# A nanobody against the end of a helix in an archaeal nucleotidyltransferase

This site on an archaeal nucleotidyltransferase posed a problem of mixed chemistry. A helix ends with a tryptophan and a phenylalanine side by side, then runs into a glycine-containing loop, with charged residues nearby. A binder has to cover the aromatic rings without stranding the polar groups around them away from water.

Target sequence: MRIYNLPSEDREKIKKRITDFLINRKEVLFAYIHGSFIENRPFRDIDVAIYVDGDHDLAYELEMEEELTWFVGFPVDVRVINDAPVTFRFKALEGELLFSRDDNARCEFEEGTLREYHDYSYYLRRYGRDLLGI

Starting nanobody: QVQLVESGGGVVQPGRSLRLSCAASGFAVKDDVMGWYRQAPGKQRELVASINSYESFTNYADSVKGRFTISRDNSKNTMYLQMNSLKPEDTAVYYCAKPDYDSPGYSVYWGQGTQVTVSS

Folding the sequences together gives this model.
């Protein structure tokens, strides 16, 4: 897997390409970018998390990933976060919001994720630290 | 000005091959991202294959992997789609496409399309 290292200005242009593509997809209610790409460090791919209205499956994620990679010009890893594990949902929230067209759904998602993550991390620290290798 | 002109479509029997061409002008294919889309009657347009000149890699839809090959000839400023082992479900209008990063919002340059029909 190739490693890319782009200046911040080019990363902002690429974020705009991702946002422009995703806003055109009306089923996408809101989206986040996260991972090494937004940390201004070398990256292998661009991590994008999307919340969608309606049904979604693995084929949907693969098709979005292919079209985004084509449109953006760099490898994009797309994941639907509606029902993703809480640790992944929290990782998306540590990133940057790209856009939202449904702020009520987004606020419910964020509050629910933060509440669930607090409960999860409490049990992890007390009873299950070794399971995650932290 | 960017222009994309497809050619090479036709009517073929299942199991046969076709090669599509996309002649480009207004930019150099060696420096750009390009792709092939197709649209079957009553269906949404779908990405079939893409080539990224800066990253030296290609991507394919699962339905065409192992059968289709995207390539380019920089001296002719032309992109190709070699379509082998054609099936009736490959019947569609095939479009050459290039992202337009200079326009605001989501924008793509499209060719006029070339018809591919696979039937007995």
């Amino acid at each position: 897997m190739r490693i890319y290292n782009l200046p911040s200005e080019d990363r902002e242009k690429i974020k705009k390409r991702i946002t422009d593509f995703l806003i055109n997809r009306k089923e996408v209610l809101f989206a986040y970018i996260h991972g090494s790409f937004i940390e201004n460090r070398p990256f292998r791919d661009i991590d994008v998390a999307i919340y969608v209205d309606g049904d979604h499956d693995l084929a949907y994620e693969l098709e979005m990933e292919e079209e985004l990679t084509w449109f953006v010009g760099f490898p994009v890893d797309v994941r639907v976060i509606n029902d993703a594990p809480v640790t992944f949902r929290f990782k998306a929230l540590e990133g940057e919001l790209l856009f939202s067209r449904d702020d009520n759904a987004r606020c419910e998602f964020e509050e629910g994720t933060l509440r669930e993550y607090h409960d999860y991390s409490y049990y992890l620290r007390r009873y299950g630290r070794d399971l995650l290798g932290i | 000005q960017v222009q994309l002109v497809e050619s090479g479509g036709g009517v073929v029997q299942p199991g046969r091959s076709l090669r599509l061409s996309c002649a480009a002008s207004g930019f150099a294919v060696k420096d750009d991202v390009m792709g092939w889309y197709r649209q079957a009657p009553g269906k949404q347009r779908e990405l079939v294959a893409s080539i990224n000149s800066y990253e030296s890699f290609t991507n394919y839809a699962d339905s065409v992997k192992g059968r289709f090959t995207i390539s380019r000839d920089n001296s002719k400023n032309t992109m190709y789609l070699q379509m082998n082992s054609l099936k009736p479900e490959d019947t569609a209008v095939y479009y050459c496409a290039k992202p337009d990063y200079d326009s605001p919002g989501y924008s793509v340059y499209w060719g006029q399309g070339t018809q591919v029909t696979v039937s007995s």

Every structure and effect on binding here came from computation, not experiment. Residues are numbered sequentially along each chain, rather than by antibody convention.

In the starting model, the nanobody surrounded target W70 with V33 of CDR1, framework Y37 and L47, S50 of CDR2, and A97, P99 and V108 of CDR3. CDR3 also covered target F71, while N52 of CDR2 hydrogen-bonded to the backbone of target G73. Each variant was made from the best design so far, called the template.

## A97→G

With A97→G in CDR3, predicted affinity decreased, and the starting design remained the template. The alanine methyl had rested against target W70, whereas glycine hardly reached it, and binder V108 also lost its contact with that ring. New contacts with target R2, G73 and F74 apparently did not make up for the looser packing.

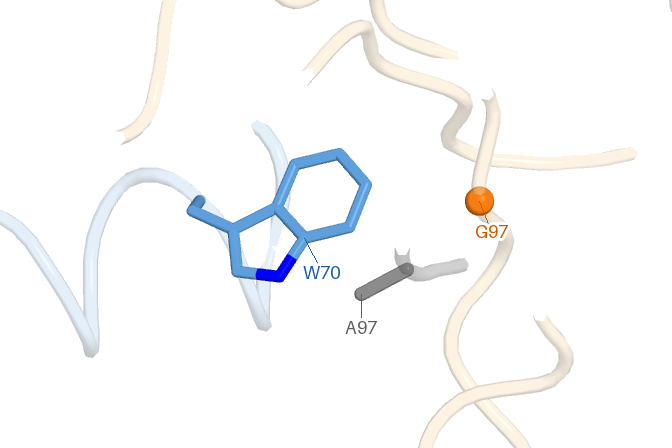
A97→G beside target W70, with the old side chain in gray, the new in orange and the target in blue. Here and below, any dashes link polar atoms that lie close in one sampled model; only those that persist from model to model count as bonds in the text.

## V33→I

Following V33→I in CDR1, the target was predicted to be bound far worse than by the template, which was retained. Valine had lain against target W70. Isoleucine adds only one carbon, yet the variant could not be placed reliably on the target, leaving no contacts to explain the loss.

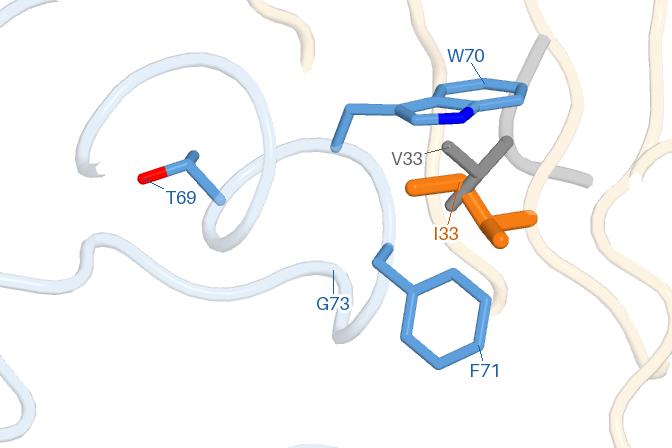
V33→I with target T69, W70, F71 and G73.

## Y106→F

Relative to the template, Y106→F in CDR3 seemed to leave modelled complex formation about the same, and it was not adopted. Tyrosine had touched target F21, N24 and F71. In a shifted pose, phenylalanine kept both aromatic partners and exchanged N24 for W70, suggesting that the ring mattered more than the hydroxyl in this template.

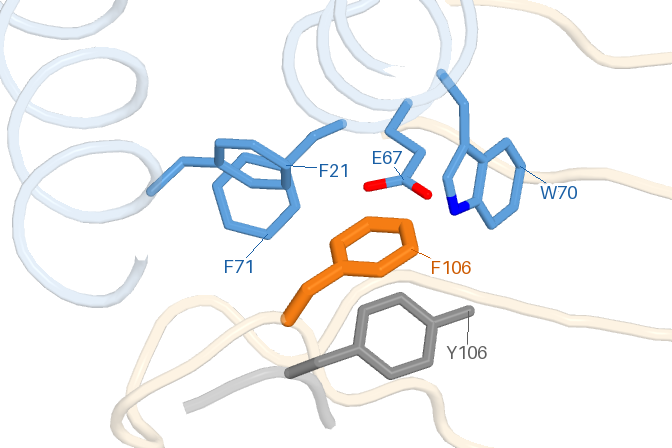
Y106→F with target F21, E67, W70 and F71, the old binder superimposed on the new pose.

## V33→S

The computed effect of V33→S on binding was an improvement, and this variant became the template. Where valine had packed against target W70, serine only grazed W70 and G73, and binder N52 lost its hydrogen bond to the target G73 backbone. These thinner contacts do not account for the gain.

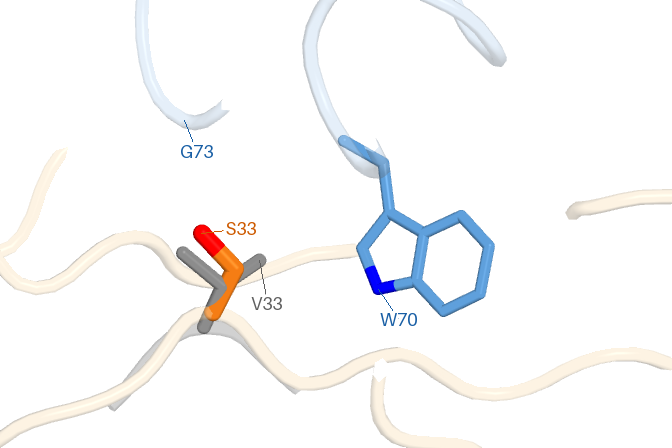
V33→S near target W70 and G73.

## N52→Y

With N52→Y in CDR2, expected affinity fell sharply, so asparagine stayed. It had sat against target G73, and the tyrosine variant gave no dependable pose. A glycine lets a partner come close to the main chain, and a large ring may not have suited so close an approach.

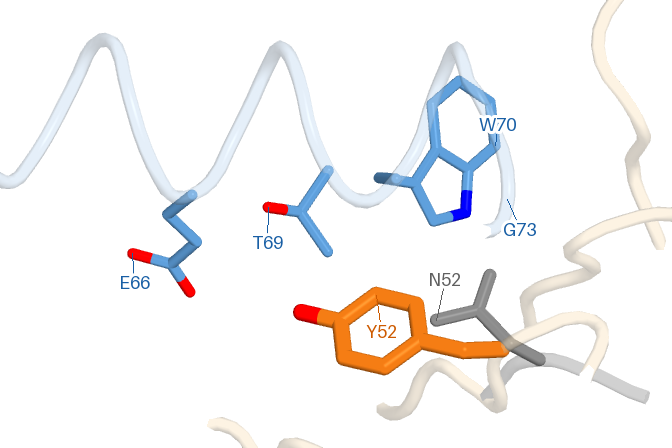
N52→Y with target E66, T69, W70 and G73.

## V108→T

Following V108→T in CDR3, the target was predicted to be bound better, and T108 joined S33 in the template. Valine had contacted target W70 and F71. Threonine, similar in shape but with a hydroxyl replacing one methyl, gave up F71 and both packed against and hydrogen-bonded to W70. Tryptophan has a ring NH, so a polar partner at its edge makes chemical sense.

The pose also shifted. Binder N52 regained its bond to target G73, and binder Y54 reached target L6 and D10, while binder L47 left target E66 and E67. The benefit may therefore have been spread across the interface.

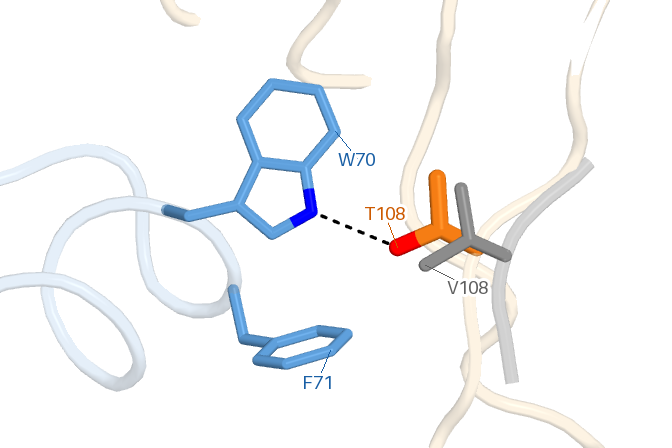
V108→T with target W70 and F71, the old binder superimposed on the new pose.

## G35→V

Relative to the template, G35→V in CDR1 strongly disfavored modelled complex formation and was dropped. Glycine had made only glancing contact with target W70, and no reliable arrangement emerged for valine. The absence of a side chain here may have left room for the tryptophan.

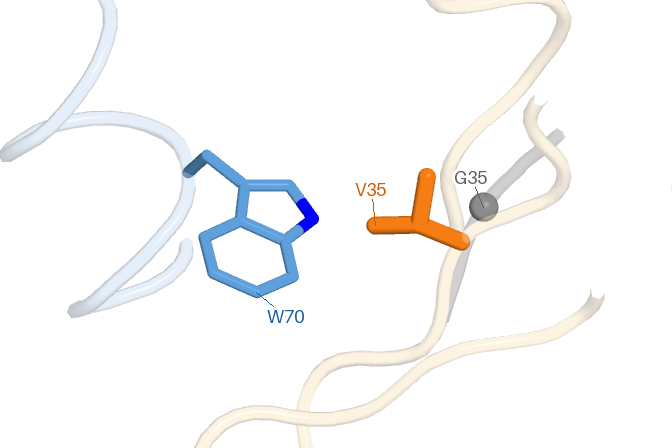
G35→V beside target W70.

## N52→F

The effect of N52→F on predicted binding was a large reduction, leaving the template unchanged. Phenylalanine touched target T69 and G73 but could not reproduce asparagine's hydrogen bond to the G73 backbone. Binder Y101 also lost a hydrogen bond to target R17. Together with the tyrosine result, this suggested that aromatic bulk fitted poorly against the loop.

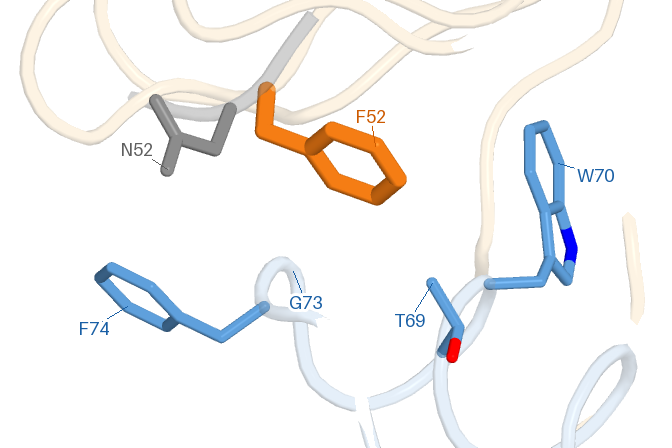
N52→F with target T69, W70, G73 and F74.

## A97→K

With A97→K, computed affinity dropped steeply, and alanine was kept. Lysine still lay against target W70, but binder L47 and S50 no longer did. The long side chain probably disturbed the packing around the ring, and partly burying its charge could have added to the cost.

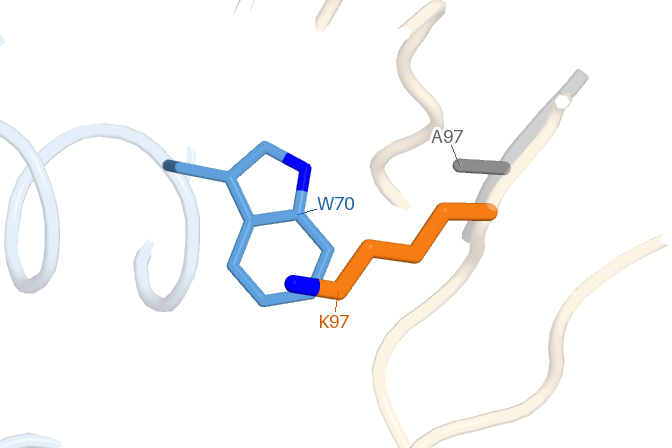
A97→K beside target W70.

## P99→Y

Following P99→Y in CDR3, the target was expected to be bound far more weakly, so the template stood. Proline had touched both target W70 and F71, whereas the variant had no trustworthy pose. Tyrosine adds bulk and removes proline's restraint on the backbone, and either change could have upset the loop.

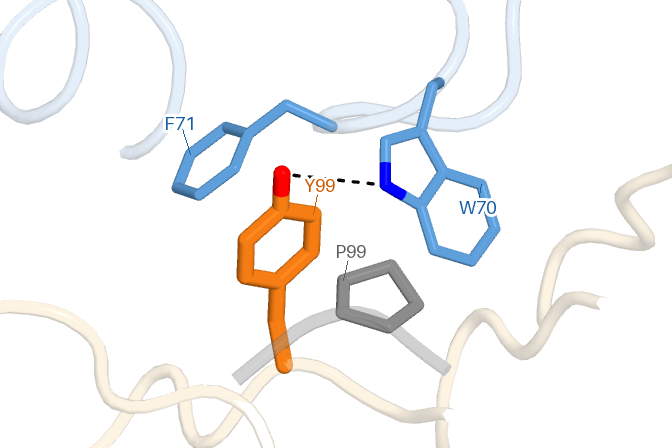
P99→Y with target W70 and F71.

## N52→P

Relative to the template, N52→P was predicted to disfavor the complex strongly and was set aside. Asparagine had packed against target G73 and bonded to its backbone; the proline variant could not be positioned with confidence. Proline lacks the side-chain amide and may have distorted CDR2, so compactness alone seemed insufficient here.

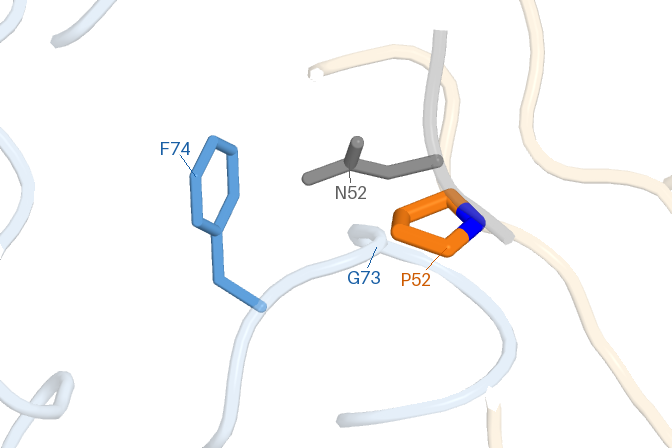
N52→P near target G73 and F74.

## T108→L

The computed effect of T108→L, judged against the template, was a large loss of binding, and threonine stayed. Leucine kept contact with target W70 but lost the hydrogen bond. Binder Y37 now bonded to W70 and binder E55 formed a salt bridge with target R2, but binder S56 and F57 came away from target Y4. Since valine had also done worse than threonine, the position appeared to prefer a small side chain with a hydroxyl.

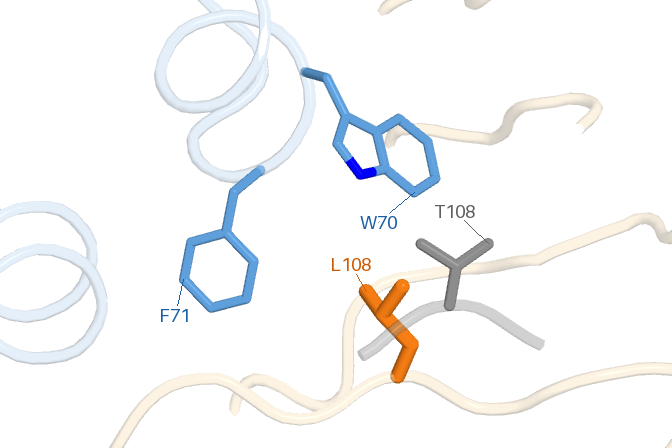
T108→L with target W70 and F71.

## A97→E

With A97→E, predicted affinity was far lower, and the mutation was discarded. No credible pose remained to compare with alanine's packing on target W70. A carboxylate is costly to strip of water and poorly matched to an aromatic face, and its extra size may also have mattered.

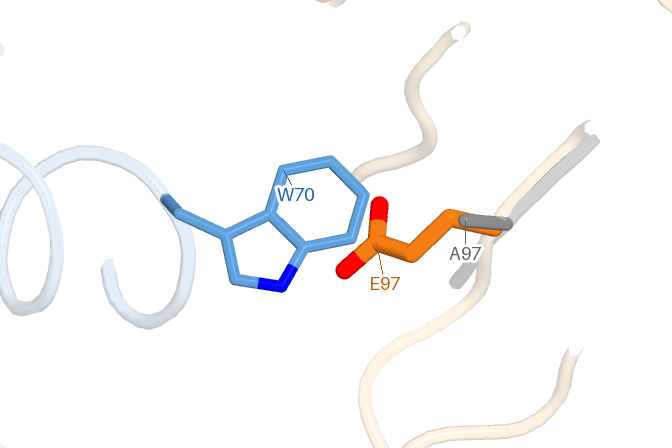
A97→E beside target W70, the variant superimposed on the earlier design's pose.

## A97→L

Following A97→L, modelled binding was far worse than for the template, which again kept alanine. Leucine touched target W70 as alanine had, but binder Y37 and L47 lost their hold on it. Because leucine is uncharged, size was the likeliest problem shared with lysine and glutamate, while glycine had apparently offered too little.

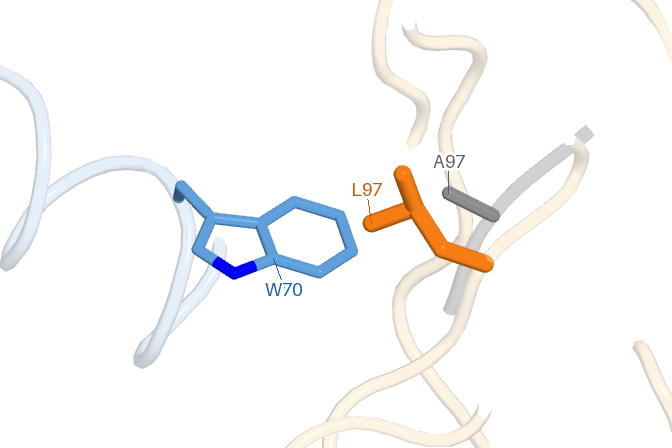
A97→L beside target W70.

## S33→I

Relative to the template, S33→I favored predicted complex formation and was carried forward. Serine had scarcely met target W70 and G73. Isoleucine packed against both and against V72, plausibly covering the helix end more fully, and binder Y106 gained a hydrogen bond to the backbone of target R17.

Isoleucine here had fared far worse in the starting design. The two I33 variants differed only at binder position 108, so its benefit depended on having threonine there instead of valine, perhaps through the accompanying shift in pose.

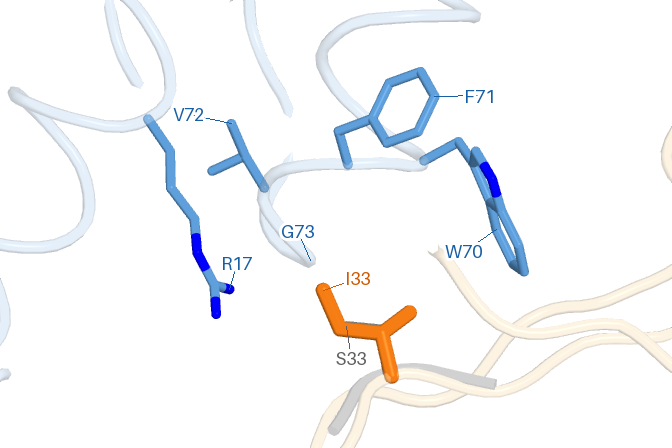
S33→I with target R17, W70, F71, V72 and G73.

## G105→D

The effect of G105→D in CDR3 on computed binding was a large reduction, and glycine was retained. Glycine had brushed target F21 and N24, and aspartate brushed only N24, a difference too small to explain the result. The loop may have needed glycine's backbone freedom or tolerated the charge poorly.

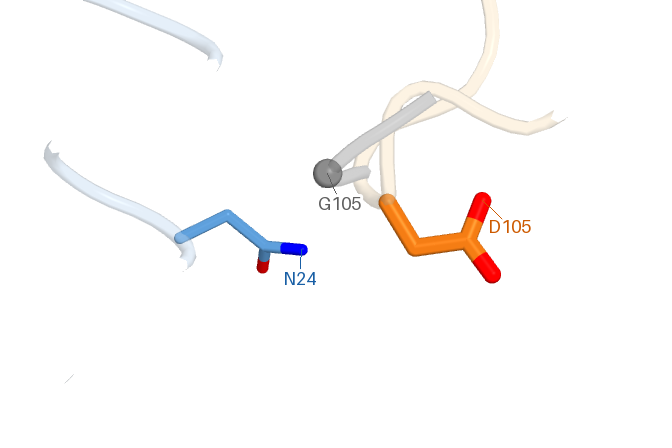
G105→D near target N24.

## Y54→R

With Y54→R in CDR2, expected affinity decreased greatly, and the template was unchanged. Tyrosine had lain against target L6 and F74 while hydrogen-bonding to D10. Arginine could in principle pair with that aspartate, but no convincing pose emerged. The patch probably suited a ring with a polar tip better than a flexible cation.

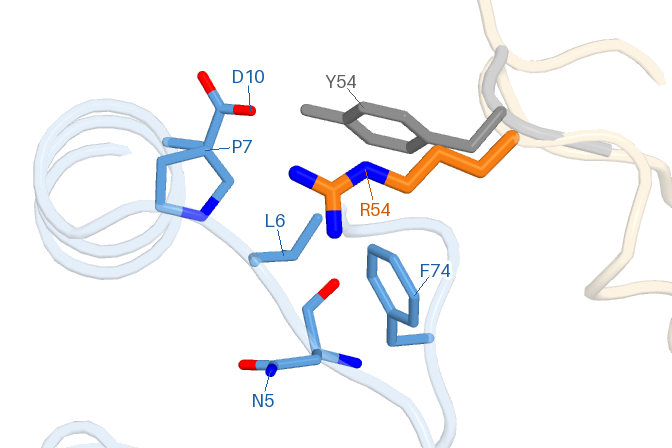
Y54→R with target N5, L6, P7, D10 and F74.

## The design with V33→I and V108→T

The best design overall carried V33→I, reached by way of serine, and V108→T. It was predicted to bind far better than the start, with a confidently modelled interface.

Final nanobody: QVQLVESGGGVVQPGRSLRLSCAASGFAVKDDIMGWYRQAPGKQRELVASINSYESFTNYADSVKGRFTISRDNSKNTMYLQMNSLKPEDTAVYYCAKPDYDSPGYSTYWGQGTQVTVSS

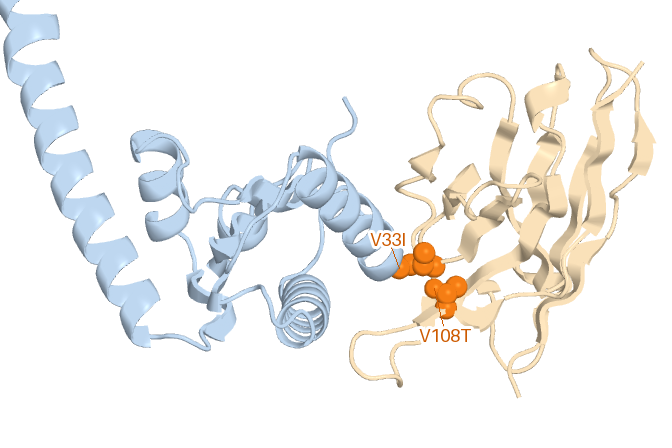
The whole final complex, with the target in pale blue, the binder in pale orange and the mutated side chains I33 and T108 as orange spheres.

## What this target wants from a binder

The predictions favored a close enclosure of target W70, built from binder I33, Y37, S50, A97, P99 and T108. Alanine was the best size tried at 97, and threonine at 108 supplied both packing and a hydrogen bond. Hydrophobic isoleucine at 33 helped only alongside that threonine, so a rejected mutation can deserve another look after a nearby change.

Around this center, the models favored a small amide at binder 52 for the target G73 backbone, and tyrosine at 54 for target L6, D10 and F74. Binder F57, Y101 and Y106 spread aromatic contacts over the target loop and the patch around R17, F21 and F71. Of those three, only 106 was varied, and it accepted phenylalanine in the starting design.

The predictions argued against bulk or charge at binder 97, aromatics or proline at 52, leucine at 108 and arginine at 54. They also favored keeping binder G35, P99 and G105, although each was tested with only one replacement.